# Nanobody variants against an IPT/TIG domain-containing protein

The target is an IPT/TIG domain-containing protein from Roseateles.

Target sequence, possibly a single domain: MPNTYYVQAQVDTPTGQIAVANYYIDKKCSQPATLPLSVALSAGACTIIQATDSTLTLVGAVFKTIGGVPVLTSNNFYPASQGSVSISMPTDDMVTKGVVLLFSDPLQVSALYPTSDPQITNET

Starting nanobody, numbered sequentially along the chain: QVQLVESGGGLVQPGGSLRLSCVASGFASLGLSINFMGWFRQAPGKEREGLSLIAADPDGTTSYSDSVKGRFTISRDNAKNTVYLQMNSLKPEDTAVYYCVAGASVRLLDQAYWGQGTQVTVSS

All structures and binding effects described here come from computation, and none has been measured.

## The CDR loops and target residues Thr52, Asp53 and Thr57

The binder is changed by two mutations, alanine 56 to valine in CDR2 and arginine 107 to threonine in CDR3, and the predicted result is impaired binding. In the starting design, Ala56 only grazes target Asp53, while Arg107 rests against target Thr57, Gln82 and Gly83. The variant cannot be placed reliably on the target, so its contacts are unknown, and either mutation could be responsible.

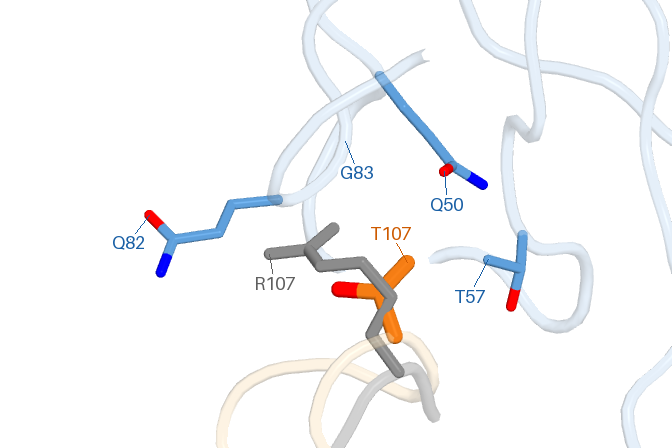
Arginine 107 to threonine is shown with the old side chain in gray, the new one in orange, and target Gln50, Thr57, Gln82 and Gly83 in blue. Only one of the repeated predictions is pictured each time, with dashes for its possible hydrogen bonds; the text goes by what most predictions agree on, which may be fewer bonds.

If the starting binder is given aspartate 57 to serine in CDR2 and serine 105 to arginine in CDR3, it is expected to bind far worse. The original residues lightly touch target Asp53 and Thr52, respectively, and no dependable complex emerges once they are replaced. A long, charged arginine may fit poorly beside Thr52, although the pair does not isolate that effect.

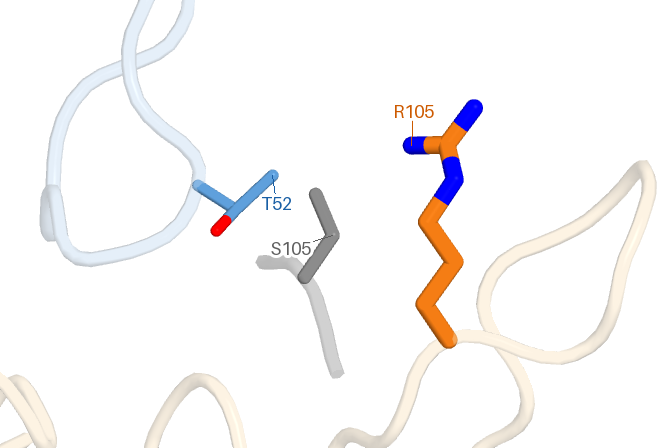
Serine 105 to arginine is shown beside target Thr52, with the variant laid onto the earlier design's pose.

For predicted binding, asparagine 35 to glutamate in CDR1 is strongly detrimental. Asn35 forms a hydrogen bond with target Thr52 and lies against both Thr52 and Asp53. The variant's placement is uncertain, but a plausible explanation is that glutamate brings extra length and a negative charge close to the acidic Asp53.

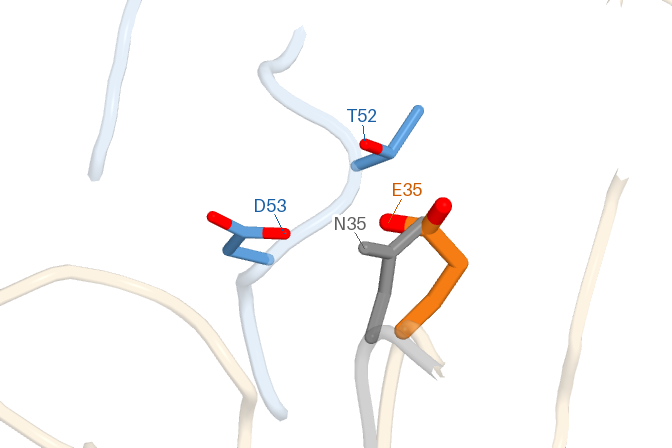
Asparagine 35 to glutamate is overlaid on the earlier design's pose, next to target Thr52 and Asp53.

## CDR2 and target Leu107

With leucine 53 to asparagine in CDR2, binding is expected to fall sharply relative to the current lead, which is still the starting design. Leu53 makes a hydrophobic contact with target Leu107, whereas the variant has no well-defined binding mode. Asparagine is similar in size but polar, which suggests that this site needs a nonpolar partner.

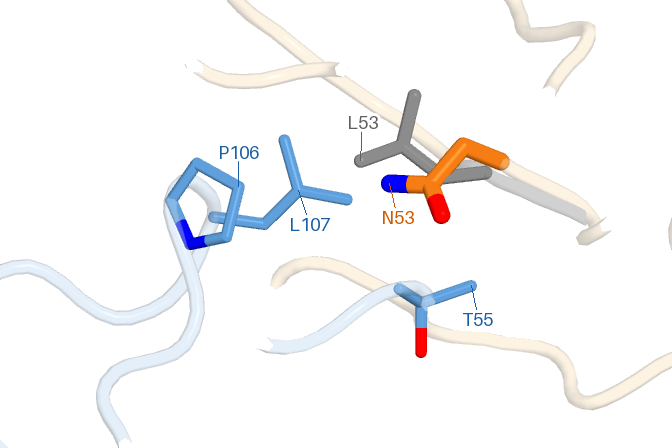
Leucine 53 to asparagine is overlaid on the earlier design's pose, with target Thr55, Pro106 and Leu107.

## CDR2 and CDR3 at the target's loops

The binder next receives aspartate 57 to glutamate and serine 105 to asparagine, and modelled binding weakens. Both mutations enlarge side chains that just reach the target, at Asp53 and Thr52 respectively, and glutamate keeps a negative charge near Asp53. Crowding or repulsion could contribute, but there is no trustworthy structure of the complex to distinguish them.

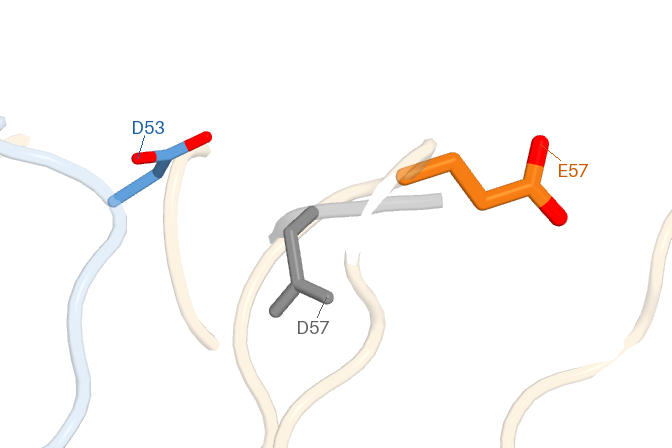
Aspartate 57 to glutamate is shown beside target Asp53.

Given arginine 107 to histidine alone, the binder is predicted to bind worse than the starting design. The flexible arginine lies along target Thr57, Gln82 and Gly83, while the histidine variant cannot be positioned with confidence. A rigid ring may adapt less readily to this surface.

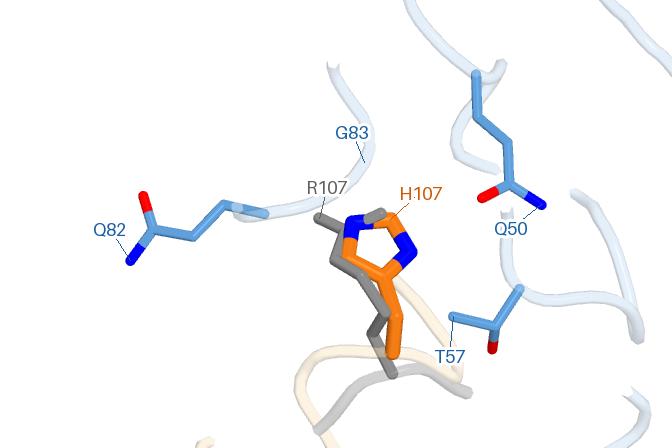
Arginine 107 to histidine is shown among target Gln50, Thr57, Gln82 and Gly83.

As far as computed binding goes, arginine 107 to alanine is beneficial, and this variant becomes the current lead. Ala107 only brushes target Gln50 and the Thr57, Gln82 and Gly83 surface that arginine covered. Its neighbors gain packing, Val106 against target Pro106 and Leu108 against target Gln82, although the hydrogen bond from Asn35 to target Thr52 is lost. A very small side chain may let CDR3 settle in a way that arginine, histidine and perhaps threonine do not.

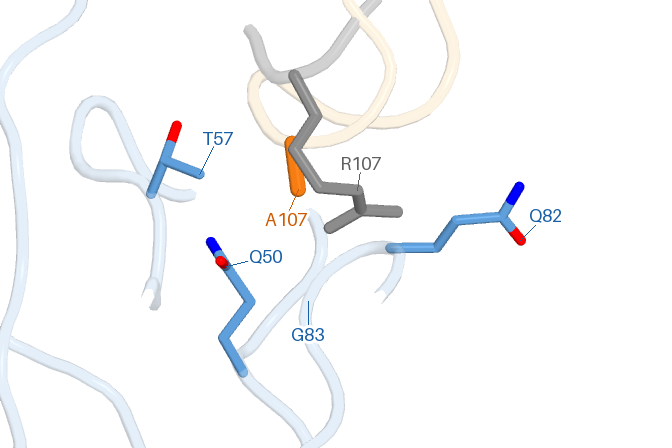
Arginine 107 to alanine is shown with target Gln50, Thr57, Gln82 and Gly83.

Once leucine 53 to valine and leucine 108 to phenylalanine are added, binding is expected to drop far below that of the current lead. In the lead, Leu53 sits against target Pro106 and Leu107, and Leu108 in CDR3 against target Gln82. The variant yields no reliable arrangement. The shorter valine may fail to reach its partners, or the aromatic ring may be too bulky.

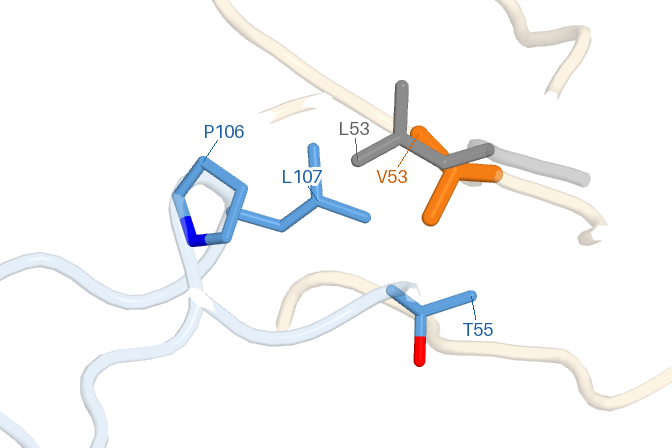
Leucine 53 to valine is shown facing target Thr55, Pro106 and Leu107.

The lead is changed by aspartate 57 to glycine in CDR2 and alanine 104 to histidine in CDR3. Predicted binding is enhanced, and both mutations are carried forward. Asp57 packs against target Asp53 in the preceding lead, whereas Gly57 scarcely meets it. His104 lies against target Thr52, which alanine only grazes. Binder Ser105 now packs there too, and Asn35 regains its hydrogen bond to that threonine. Relief of charge repulsion and fuller coverage of Thr52 are both plausible causes, and their shares cannot be separated.

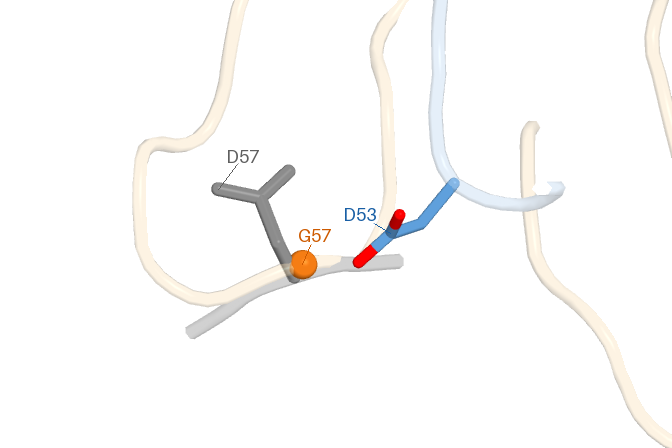
Aspartate 57 to glycine is shown next to target Asp53.

If this new lead is given glycine 57 to threonine and aspartate 59 to glutamate, both in CDR2, it is expected to bind worse. The new threonine makes fuller contact with target Asp53 than glycine does, and binder residue 59 has no persistent target contact in either form. The contacts do not explain the decline, though the loop may benefit from glycine's backbone freedom.

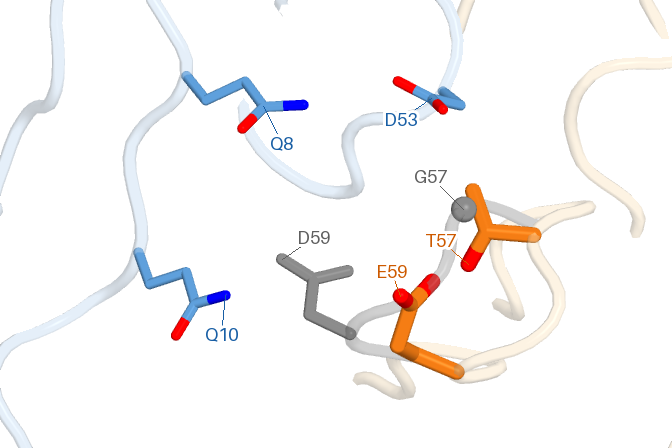
Glycine 57 to threonine and aspartate 59 to glutamate are shown with target Gln8, Gln10 and Asp53.

In terms of modelled binding, serine 105 to glycine is highly detrimental. Ser105 rests on target Thr52, while glycine keeps no stable contact. The effects reach the binder's framework: Ser63 loses its packing on target Thr55 and its hydrogen bond to target Asp105, and Asp66 loses its hydrogen bond to target Gln108. A new contact between binder Phe40 and target Leu107 does not compensate. Serine may hold CDR3 in a shape that supports the wider interface.

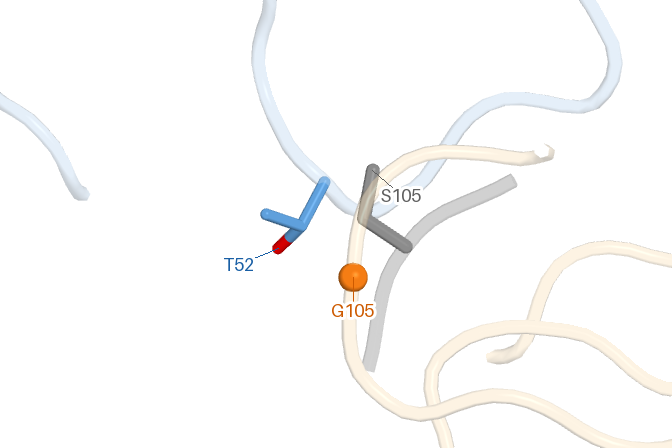
Serine 105 to glycine is shown beside target Thr52.

In the variant combining leucine 53 to phenylalanine with leucine 108 to glutamine, binding is expected to decrease relative to the current lead. Phe53 retains contact with target Pro106 and Leu107, and the new glutamine still lies against target Gln82 while adding a hydrogen bond to its backbone. However, binder Val106 no longer packs against target Pro106. The larger ring may displace it, although either mutation could be the cause. An added hydrogen bond does not ensure a better prediction.

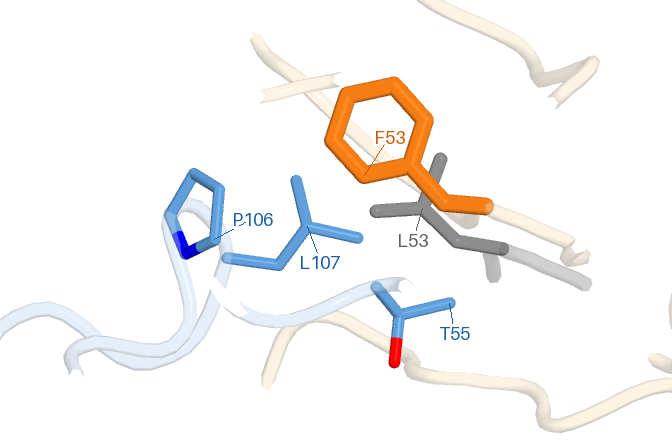
Leucine 53 to phenylalanine is shown with target Thr55, Pro106 and Leu107.

## CDR1 and CDR3 along the target's Thr52 to Thr57 segment

The binder is changed by asparagine 35 to glycine, and computed binding improves, making this variant the current lead. The hydrogen bond to target Thr52 disappears, and Gly35 only skims target Thr52, Asp53 and Ser54. Elsewhere, binder Leu109 gains contact with target Pro106. Together with the earlier glutamate result, this suggests that room or flexibility at position 35 matters more than a polar contact.

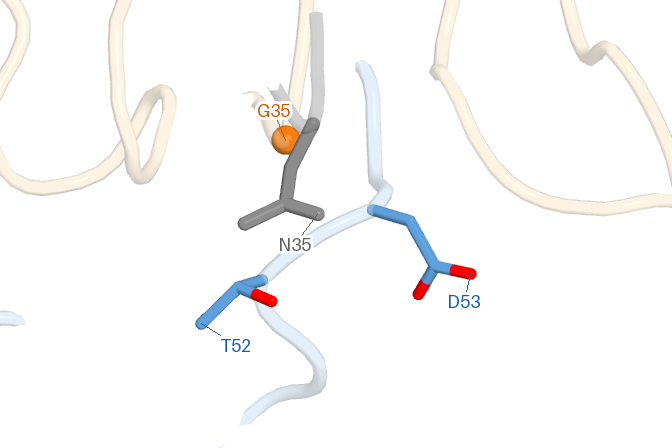
Asparagine 35 to glycine is shown near target Thr52 and Asp53.

Given phenylalanine 36 to leucine in CDR1, the lead is predicted to bind far worse. Phe36 has only marginal contact with target Ser54, whereas Leu36 lies against target Thr55 and the whole binder shifts. Gly57 gains a backbone-to-backbone hydrogen bond with target Thr52, and His104 meets target Gln82, but Asp59 approaches the like-charged target Asp53. The framework hydrogen bonds from Ser63 to target Asp105, and from Tyr64 and Asp66 to target Gln108, are lost. Phe36 may therefore help orient the binder despite touching so little.

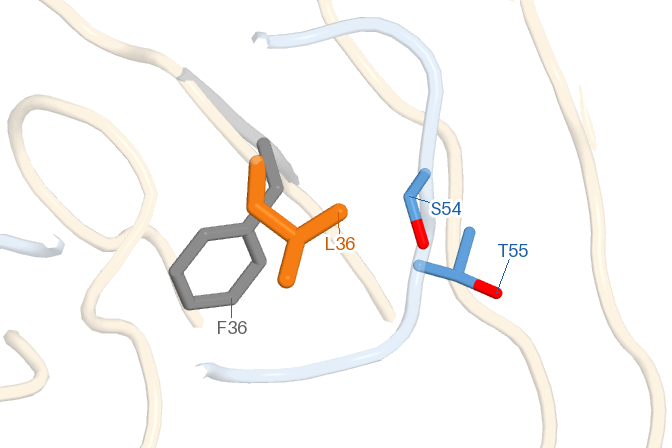
Phenylalanine 36 to leucine is shown with target Ser54 and Thr55, with the old binder laid onto the new pose.

For predicted binding, histidine 104 to glutamine together with valine 106 to tryptophan is severely detrimental, and neither CDR3 mutation is kept. In the lead, His104 covers target Thr52, while Val106 packs against target Thr55 and Pro106 and makes a backbone hydrogen bond to target Thr57. No credible placement is obtained for the variant. Tryptophan may be too large for the valine's site, but losing histidine could also contribute.

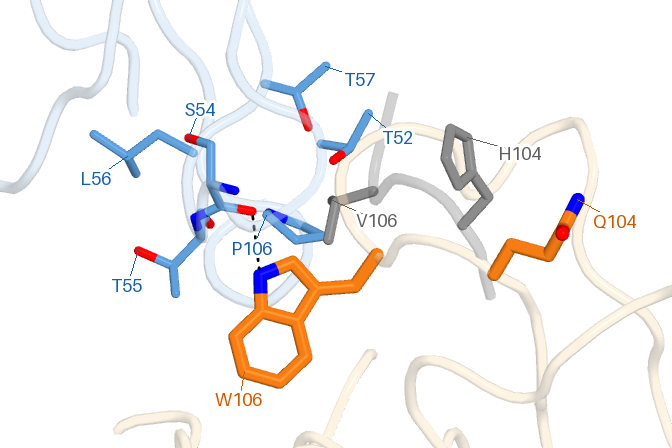
Valine 106 to tryptophan and histidine 104 to glutamine are shown with target Thr52, Ser54, Thr55, Leu56, Thr57 and Pro106.

## The whole interface

The best design carries asparagine 35 to glycine, aspartate 57 to glycine, alanine 104 to histidine and arginine 107 to alanine. It is predicted to bind far better than the starting nanobody, and its interface is modelled with confidence.

Final sequence: QVQLVESGGGLVQPGGSLRLSCVASGFASLGLSIGFMGWFRQAPGKEREGLSLIAAGPDGTTSYSDSVKGRFTISRDNAKNTVYLQMNSLKPEDTAVYYCVAGHSVALLDQAYWGQGTQVTVSS

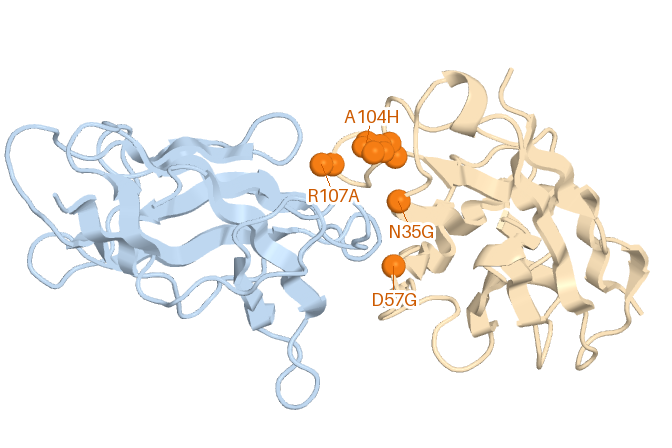
The final complex is shown with the target in pale blue, the binder in pale orange and the side chains that differ from the start as orange spheres.

The predictions favor medium-sized aliphatic side chains around target Thr55, Pro106 and Leu107, a patch served by binder Leu53, Val106 and Leu109. Binder Leu108 rests on target Gln82, His104 and Ser105 on target Thr52, and Ala55 on target Asp53 and Ser54. The framework supplies polar contacts, with Ser63 hydrogen bonding to target Asp105, and Asp66 and the Tyr64 backbone to target Gln108. These framework residues are not varied, but loss of their bonds accompanies large predicted declines.

The predictions also favor minimal side chains at binder positions 35 and 107, and glycine at 57 when paired with His104. They disfavor glutamate at 35, asparagine at 53, histidine at 107, leucine at 36 and glycine at 105. Paired mutations suggest, less firmly, avoiding aromatic bulk at 53, 106 and 108 and negative charge at 57 beside target Asp53.